Designing a minibinder against a DUF7793 domain

A surface rich in oily side chains poses a problem of shape: a binder must cover it closely enough to exclude water, without crowding it or stranding nearby polar groups. The site here, on a DUF7793 domain-containing protein from a Myxococcales bacterium, combines a largely hydrophobic helix, adjoining strands and loops, and a patch of arginines.

Target sequence: MTIPPELEALSPIGGTDAGRYFLLEPDVIVALPRPGYIQSGEGATRSLVEFDRITREAGRRAAIVVLVDRVMSQDPASRRVWSQQRPDETRCAQALVCGNVLSRAIGSFFLGLSRGPVPTRMFATLHEARVWARQMVETQGGPIA

Starting binder, a helical protein of 85 residues: MKLKDLSIEELLKKLIEFANSNDYKDLSEEDRKEAKEIAVEAMKKLFKKGVSVNLLLFFAQYIFDPDELDELYEKLEKEKEKEKK

The predicted pose of the binder on its target:
Amino acid sequence: MTIPPELEALSPIGGTDAGRYFLLEPDVIVALPRPGYIQSGEGATRSLVEFDRITREAGRRAAIVVLVDRVMSQDPASRRVWSQQRPDETRCAQALVCGNVLSRAIGSFFLGLSRGPVPTRMFATLHEARVWARQMVETQGGPIA
Amino acid sequence: MKLKDLSIEELLKKLIEFANSNDYKDLSEEDRKEAKEIAVEAMKKLFKKGVSVNLLLFFAQYIFDPDELDELYEKLEKEKEKEKK
């Protein structure tokens, strides 16, 4: 699996068996999933613990960039672990990168009805996502309580 | 006309109209059920066009609970087996 060009010059700031985390800009984090990985419940816990460690050590809420075209497979236990997460304590924004027009259309429907506590928005490109994420960090970021 | 007979474009149009006409907080149980049925049919058609199950489930988690996501996964896997025949 090729590394996105925007990440080629960066060193990971953390990781698990599910993949690696990178800092695109201050308080803007992207996860790069490991190709072919199928996440178990234990794996989901490790991923959430690692993200929590990264953000709490920094002490500020982060914007996360999600590469939707690269999201990992999950087993049922993993889905249940993720459903229990409390993202608003450590995240101020979620920027979803999805290059496919039809996929963005269905995603826009789901996000329009979302009840999530963290502002979430979809973008066609990583560049657009990080511009918005930077703005969200500047306006909605700040110390983790 | 049954939802399965609609094109992906028609299904997406219904979803957009539904979302524009409803306050998310005030969505009734009946409206949620209708929206989920339309969304499931749209996702089946997107899956047939090559959209990954991972992407579809990633978005579906915003409305579907984990038990419903398990059911959705099984439905899409059955569609995959039908395509092999």

Every structure and every effect on binding described here comes from a prediction model, and none has been measured.

At the start, binder helices 1 and 2 and the loop between them lie along the target helix that runs from Leu102 to Leu113. Binder helix 3 sits between that helix and the target's Val66 to Ser73 stretch, while helix 4 faces the target's Arg79 and Arg80. Each variant carries one or more swaps in the binder and is compared with the template, meaning the best design so far.

Variant 1. Which direction does binding move with Phe59→Leu? Prediction: upward. In helix 3, Phe59 rests against the target's Val68, Gly107, Phe110 and Met122. Leucine keeps all of these and adds Ser103. Nearby, binder Leu55 shifts from target Ser103 to Asp69, and binder Tyr62 reaches target Leu96. A smaller, branched side chain may settle more comfortably against the target helix than a rigid ring does. This variant becomes the template.

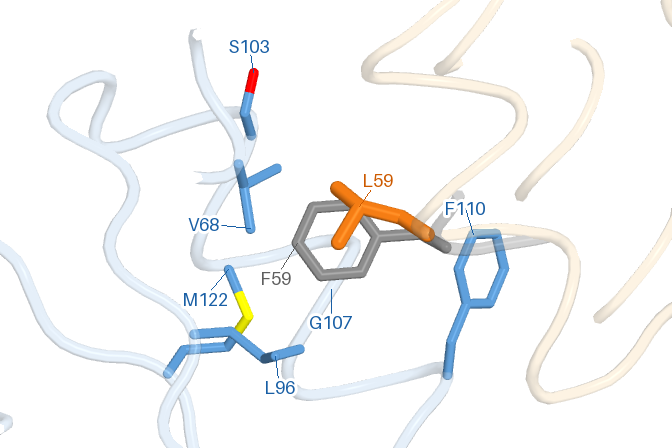
Phe59→Leu, with the old side chain gray, the new one orange, and target residues including Val68, Ser103, Phe110 and Met122 blue. These views use one predicted model apiece and draw its polar contacts as dashes; the text follows the consensus of the predictions, so the two can differ.

Variant 2. Is Phe58→Met a favourable change for binding the target? Prediction: no, unfavourable. Phe58, also in helix 3, spans the target's Val66, Val68, Val71 and Leu96. Methionine retains only Val68 and Val71, and binder Asn54 loses its hydrogen bond to the Val71 backbone. Methionine is oily too, but its flexible chain seems a poor substitute for a flat ring. The template stays.

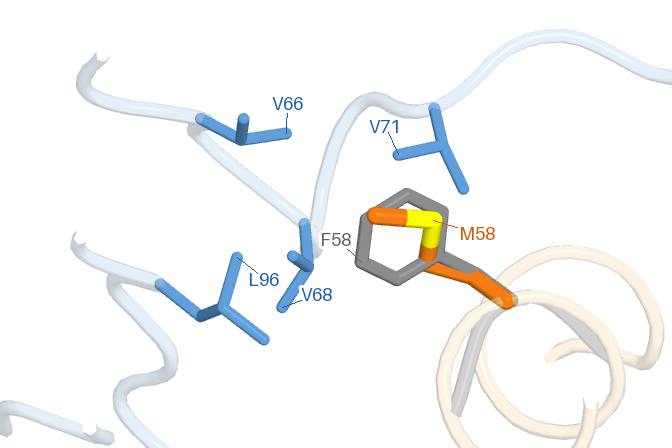
Phe58→Met beside target Val66, Val68, Val71 and Leu96.

Variant 3. Do Ala42→Gly and Phe58→Ile together rate as positive, negative or null for affinity? Prediction: strongly negative, most likely. Position 42, in helix 2, only grazes target Ile106 before and after. Ile58 keeps just Val71 from the ring's former partners, and binder Asn54 comes away from that valine. The uncovered patch is a plausible cause, but glycine also tends to destabilise helices, and the two effects cannot be separated. Neither swap is kept.

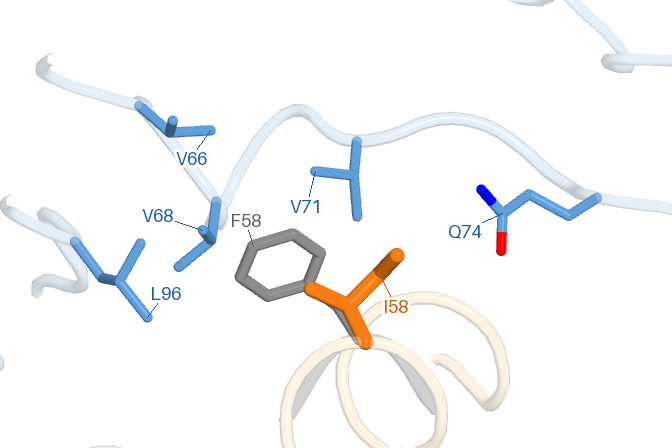
Phe58→Ile with target Val66, Val68, Val71, Gln74 and Leu96.

Variant 4. Where does binding go with Asp23→Ala and Tyr73→Lys? Prediction: it stays about flat. Loop position 23 has no lasting contact with the target in either form, and position 73, in helix 4, merely brushes target Arg79. Binder Asn54 loses its hydrogen bonds to target Val71 and Ser73, while binder Arg32 moves away from the like charge of target Arg115. These shifts may be minor or may offset each other. The template is unchanged.

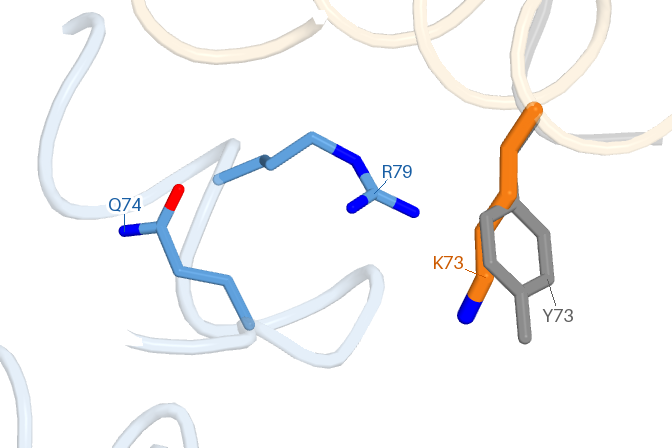
Tyr73→Lys near target Gln74 and Arg79.

Variant 5. Are Ala42→Val and Lys84→Glu favourable for binding? Prediction: neutral, neither helpful nor harmful. Valine turns a glancing contact with target Ile106 into a close one, but binder Leu12 loses target Leu102. Position 84, at the end of helix 4, stays clear of the target with either charge. The added hydrophobic contact brings no evident net gain, and neither swap is kept.

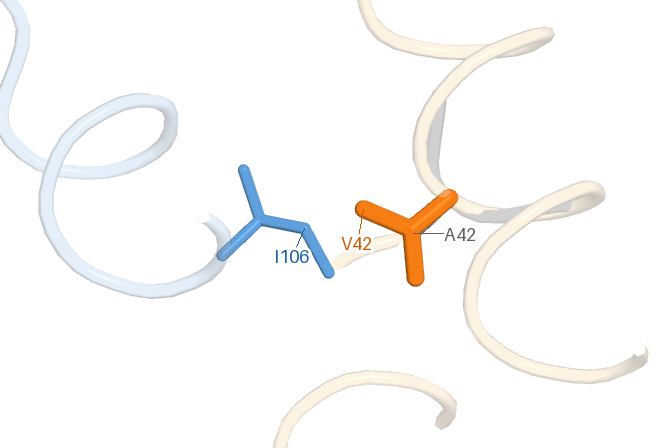
Ala42→Val next to target Ile106.

Variant 6. How do Leu15→Phe and Arg32→Lys rate for affinity? Prediction: negative, most likely. Leu15, in helix 1, leans on target Phe109, and phenylalanine extends to Phe110 and Leu113 as well. Lys32, in helix 2, avoids the like-charge approach to target Arg115. Both look attractive on paper, yet binder Leu12 loses target Leu102, and binder Tyr24 loses Phe109 and Gly112 while gaining a backbone hydrogen bond to Leu113. The larger ring may displace its neighbours, though this pair cannot isolate the cause. The template stays.

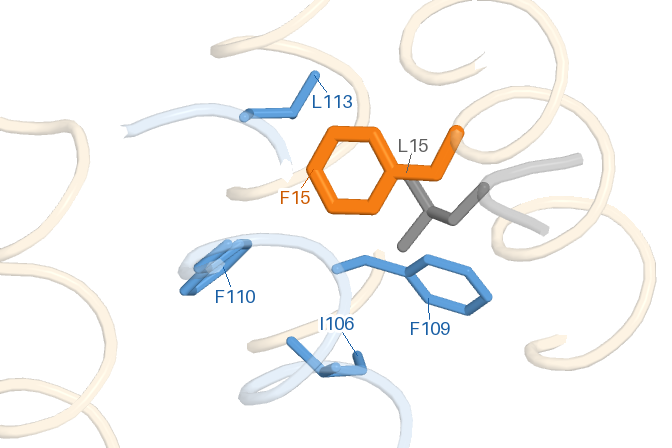
Leu15→Phe among target Ile106, Phe109, Phe110 and Leu113.

Variant 7. Which way does binding move with Phe58→Ala and Tyr73→Arg? Prediction: sharply downward. Alanine reaches only target Val71, giving up Val66, Val68 and Leu96, and binder Asn54 loses its hydrogen bonds to Val71 and Ser73. Meanwhile, Arg73 brings a positive charge close to target Arg79. Lost hydrophobic cover and charge repulsion could both contribute, and both swaps are dropped.

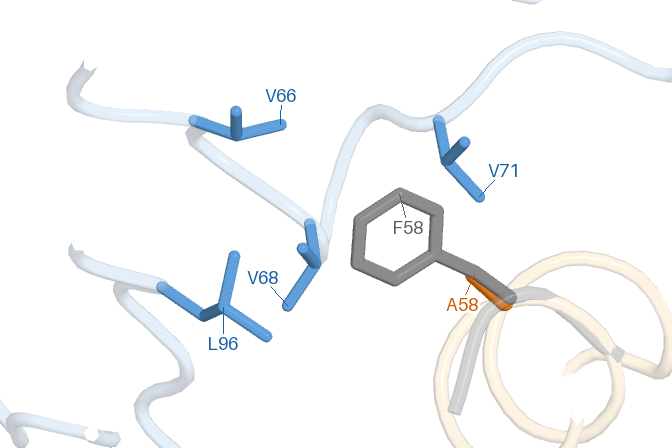
Phe58→Ala with target Val66, Val68, Val71 and Leu96.

Variant 8. Would Leu12→Ile with Phe58→His favour binding? Prediction: neutral. In helix 1, isoleucine meets the same target residues as leucine: Leu102, Ala105 and Ile106. Histidine holds Val66 and Val71 but gives up Val68 and Leu96, and binder Asn54 keeps its hydrogen bonds. Set beside methionine's result, this suggests that a flat ring matters at position 58, even a smaller and more polar one. The template is retained.

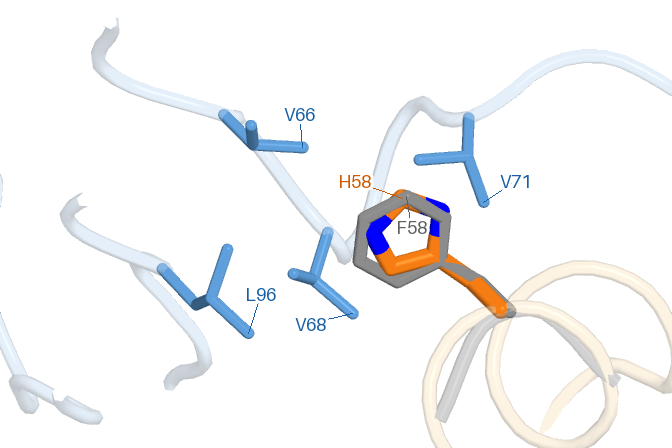
Phe58→His facing target Val66, Val68, Val71 and Leu96.

Variant 9. Is the pair Phe18→Tyr and Phe58→Tyr positive, negative or null for affinity? Prediction: null, most likely. Each swap adds a hydroxyl to an existing ring. Tyr18, in helix 1, still touches target Phe109, although binder Tyr24 loses that contact. Tyr58 preserves the whole Val66, Val68, Val71 and Leu96 patch. The hydroxyls appear to be accommodated without finding hydrogen-bond partners on the target, and neither is adopted.

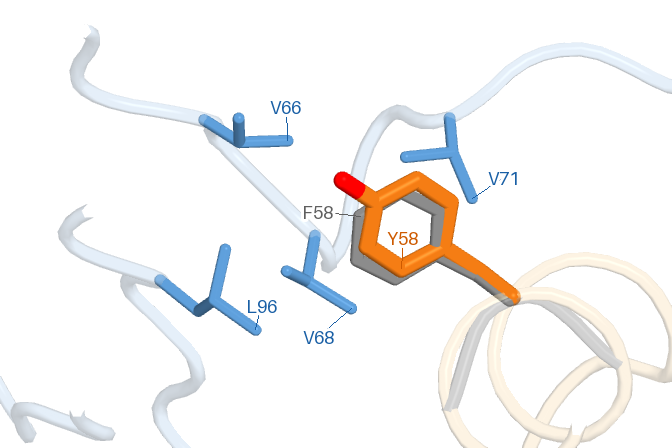
Phe58→Tyr against target Val66, Val68, Val71 and Leu96.

Variant 10. Which direction does binding take with Leu12→Met and Ala19→Glu? Prediction: upward. Met12 keeps target Ala105 and Ile106 but releases Leu102. Further along helix 1, Ala19 scarcely reaches target Phe109, whereas glutamate lies against it. Glutamate's methylene groups can cover part of a ring while its charge remains in water, which may help here. Neither swap is tested alone, so the credit belongs to the pair, and both enter the template.

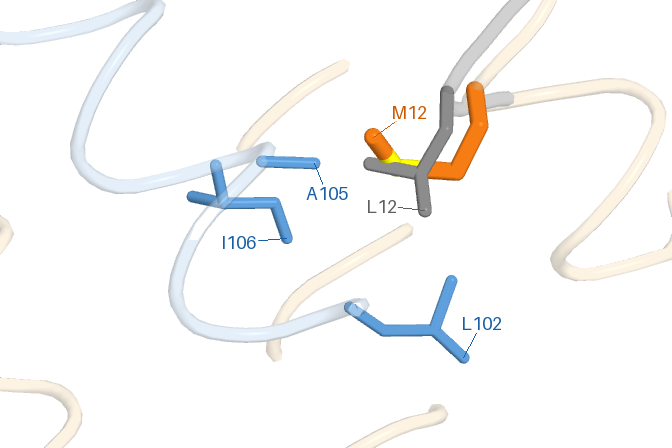
Leu12→Met beside target Leu102, Ala105 and Ile106.

Variant 11. Is Ile16→Ala a favourable change for binding? Prediction: neither favourable nor harmful. This helix 1 position makes no persistent target contact with either side chain, so trimming it removes little from the interface. Binder Asn54 again loses its hydrogen bond to the target's Val71 backbone, which suggests that this bond alone is not decisive. The template keeps isoleucine.

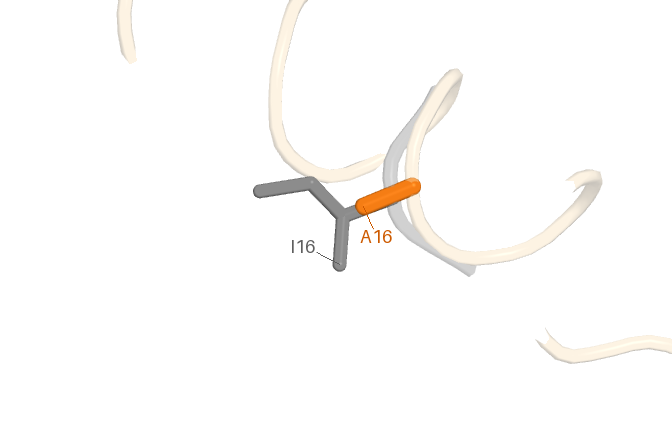
Ile16→Ala, with no target residue near enough to be drawn.

Variant 12. How does Leu15→Phe, on its own, rate for affinity? Prediction: strongly negative, most likely. The ring keeps target Phe109 and adds Ile106, but binder Met43 loses its own contact with Ile106. Binder Tyr24 loses the hydrogen bond it makes in this template to the Phe109 backbone, and binder Leu59 leaves Ser103. Together with variant 6, this suggests that phenylalanine is too bulky here and gains contacts at its neighbours' expense. Leucine stays.

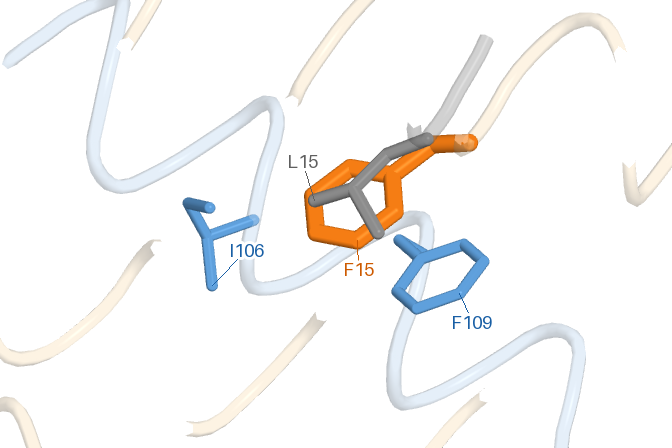
Leu15→Phe next to target Ile106 and Phe109.

Variant 13. Which way does binding go with Met43→Val? Prediction: downward. From helix 2, methionine bridges target Ile106 and Phe110, while the shorter valine reaches only Phe110. Binder Ala60 and Tyr62 gain contact with Phe110, but binder Glu19 leaves Phe109 and Tyr24 loses its hydrogen bond there. Methionine's reach probably matters, and valine is also less suited to a helix. The swap is set aside.

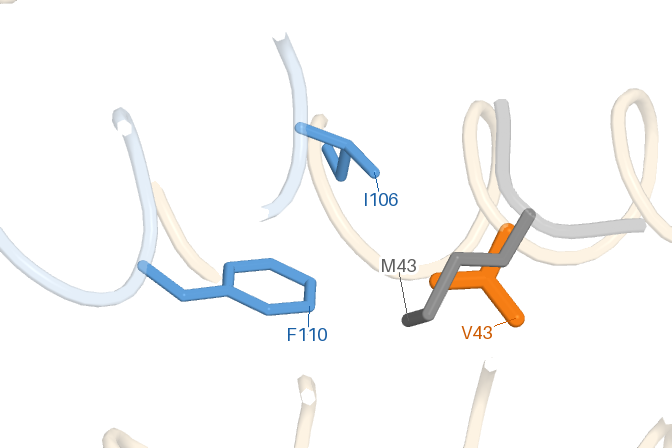
Met43→Val with target Ile106 and Phe110.

Variant 14. Does Leu46→Ala favour binding to the target? Prediction: no, it is markedly unfavourable. Leu46, in helix 2, covers target Leu102 and Ile106, and alanine keeps only Leu102. Binder Met43 also loses Ile106, and binder Asn54 parts from Val71. New contacts in helix 3, including a hydrogen bond between binder Tyr62 and target Ser114, evidently do not compensate. Leaving Ile106 poorly covered is a likely cost, and the template keeps leucine.

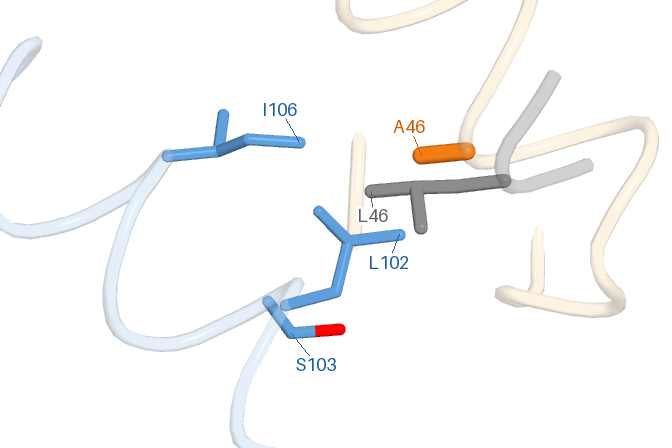
Leu46→Ala near target Leu102, Ser103 and Ile106.

Variant 15. Is Asn22→Ala positive, negative or null for affinity? Prediction: null, most likely. Position 22 lies in the loop after helix 1. Neither residue engages the target steadily, and contacts elsewhere are unchanged, so the amide appears dispensable for this interface. With nothing gained, the template stays.

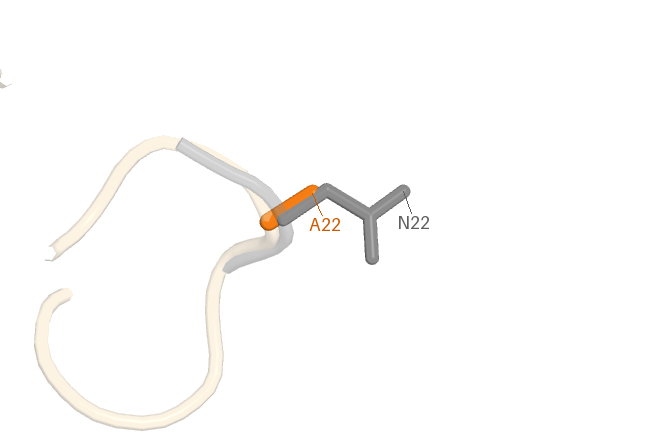
Asn22→Ala, with no target residue within drawing range.

Variant 16. Where does binding move with Tyr24→Ile and Met43→Val? Prediction: steeply downward. From its loop, Tyr24 touches target Phe109, Gly112 and Leu113 and hydrogen-bonds to the Phe109 backbone. Isoleucine, whose side chain cannot form such a bond, keeps only Gly112 and Leu113. Val43 again misses Ile106, and binder Phe58 slips off Val66 and Val68. The predicted drop exceeds that for Met43→Val alone, suggesting that losing the tyrosine adds a cost. Neither swap is kept.

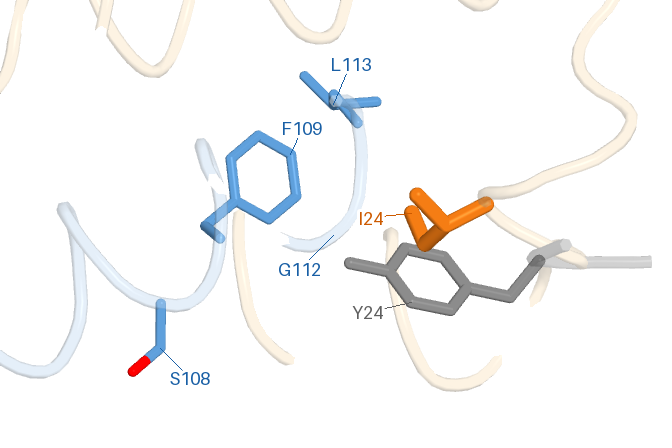
Tyr24→Ile beside target Ser108, Phe109, Gly112 and Leu113.

Variant 17. Are Ile16→Ala and Leu46→Ala together favourable for binding? Prediction: no, unfavourable. Position 16 remains off the interface, while Ala46 and binder Met43 both lose target Ile106, as in variant 14. Since Ile16→Ala alone is predicted to be neutral, position 46 is the likelier cause. The contacts do not explain why the decline is milder than with Leu46→Ala alone. The template is unchanged.

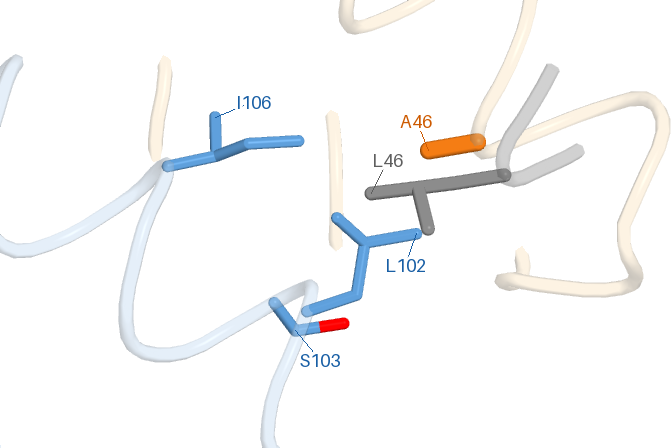
Leu46→Ala with target Leu102, Ser103 and Ile106.

Variant 18. How does Glu41→Ile rate for affinity? Prediction: negative, most likely. Neither side chain at this helix 2 position has a steady target partner, and no other contact changes, so the interface offers no explanation. Replacing a charged, helix-friendly residue with an oily, β-branched one might unsettle the binder itself, but that is conjecture. Glutamate stays.

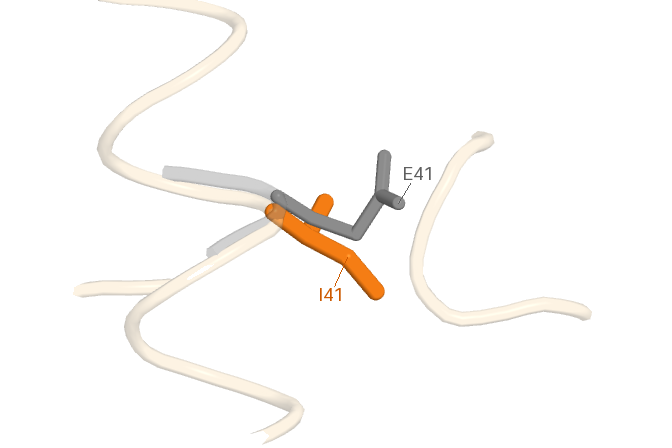
Glu41→Ile, with no target residue close enough to show.

The best design overall is variant 10, which carries Phe59→Leu, Leu12→Met and Ala19→Glu. It is predicted to bind far better than the starting design, and its interface is modelled with confidence.

Final binder sequence: MKLKDLSIEELMKKLIEFENSNDYKDLSEEDRKEAKEIAVEAMKKLFKKGVSVNLLLFLAQYIFDPDELDELYEKLEKEKEKEKK

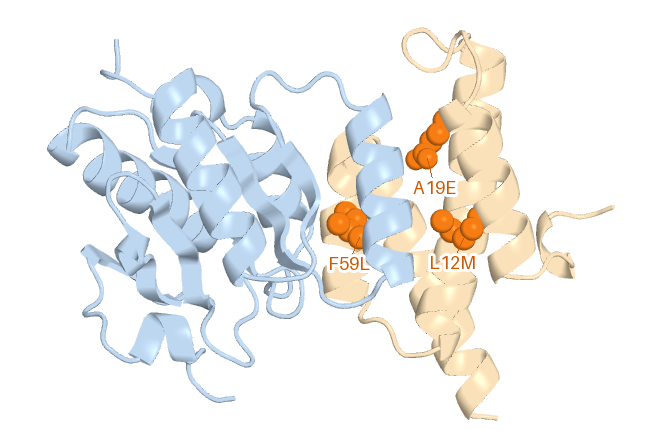
The whole final complex, with the target pale blue, the binder pale orange, and the side chains that differ from the start as orange spheres.

What does this target want from a binder? The predictions favour well-fitted hydrophobic cover along its Leu102 to Leu113 helix. That means leucine rather than phenylalanine at binder positions 15 and 59, and enough length at Met43 and Leu46 to reach target Ile106. They also favour Met12 and Glu19 as a pair, and appear to favour Tyr24, which combines a ring with a hydrogen bond to the target's Phe109 backbone.

Over the target's Val66, Val68, Val71 and Leu96, the predictions favour a flat ring at binder position 58: phenylalanine serves, and variants with tyrosine or histidine do about as well. Binder Asp67 and Asp70 form modelled salt bridges with the target's arginine patch at Arg79 and Arg80, although no variant tests their worth.

The predictions argue against losing the ring at 58, shortening 43 or 46, enlarging 15 to phenylalanine, or placing isoleucine at 41. Throughout, they favour side chains that fit alongside their neighbours over those that simply touch more of the target.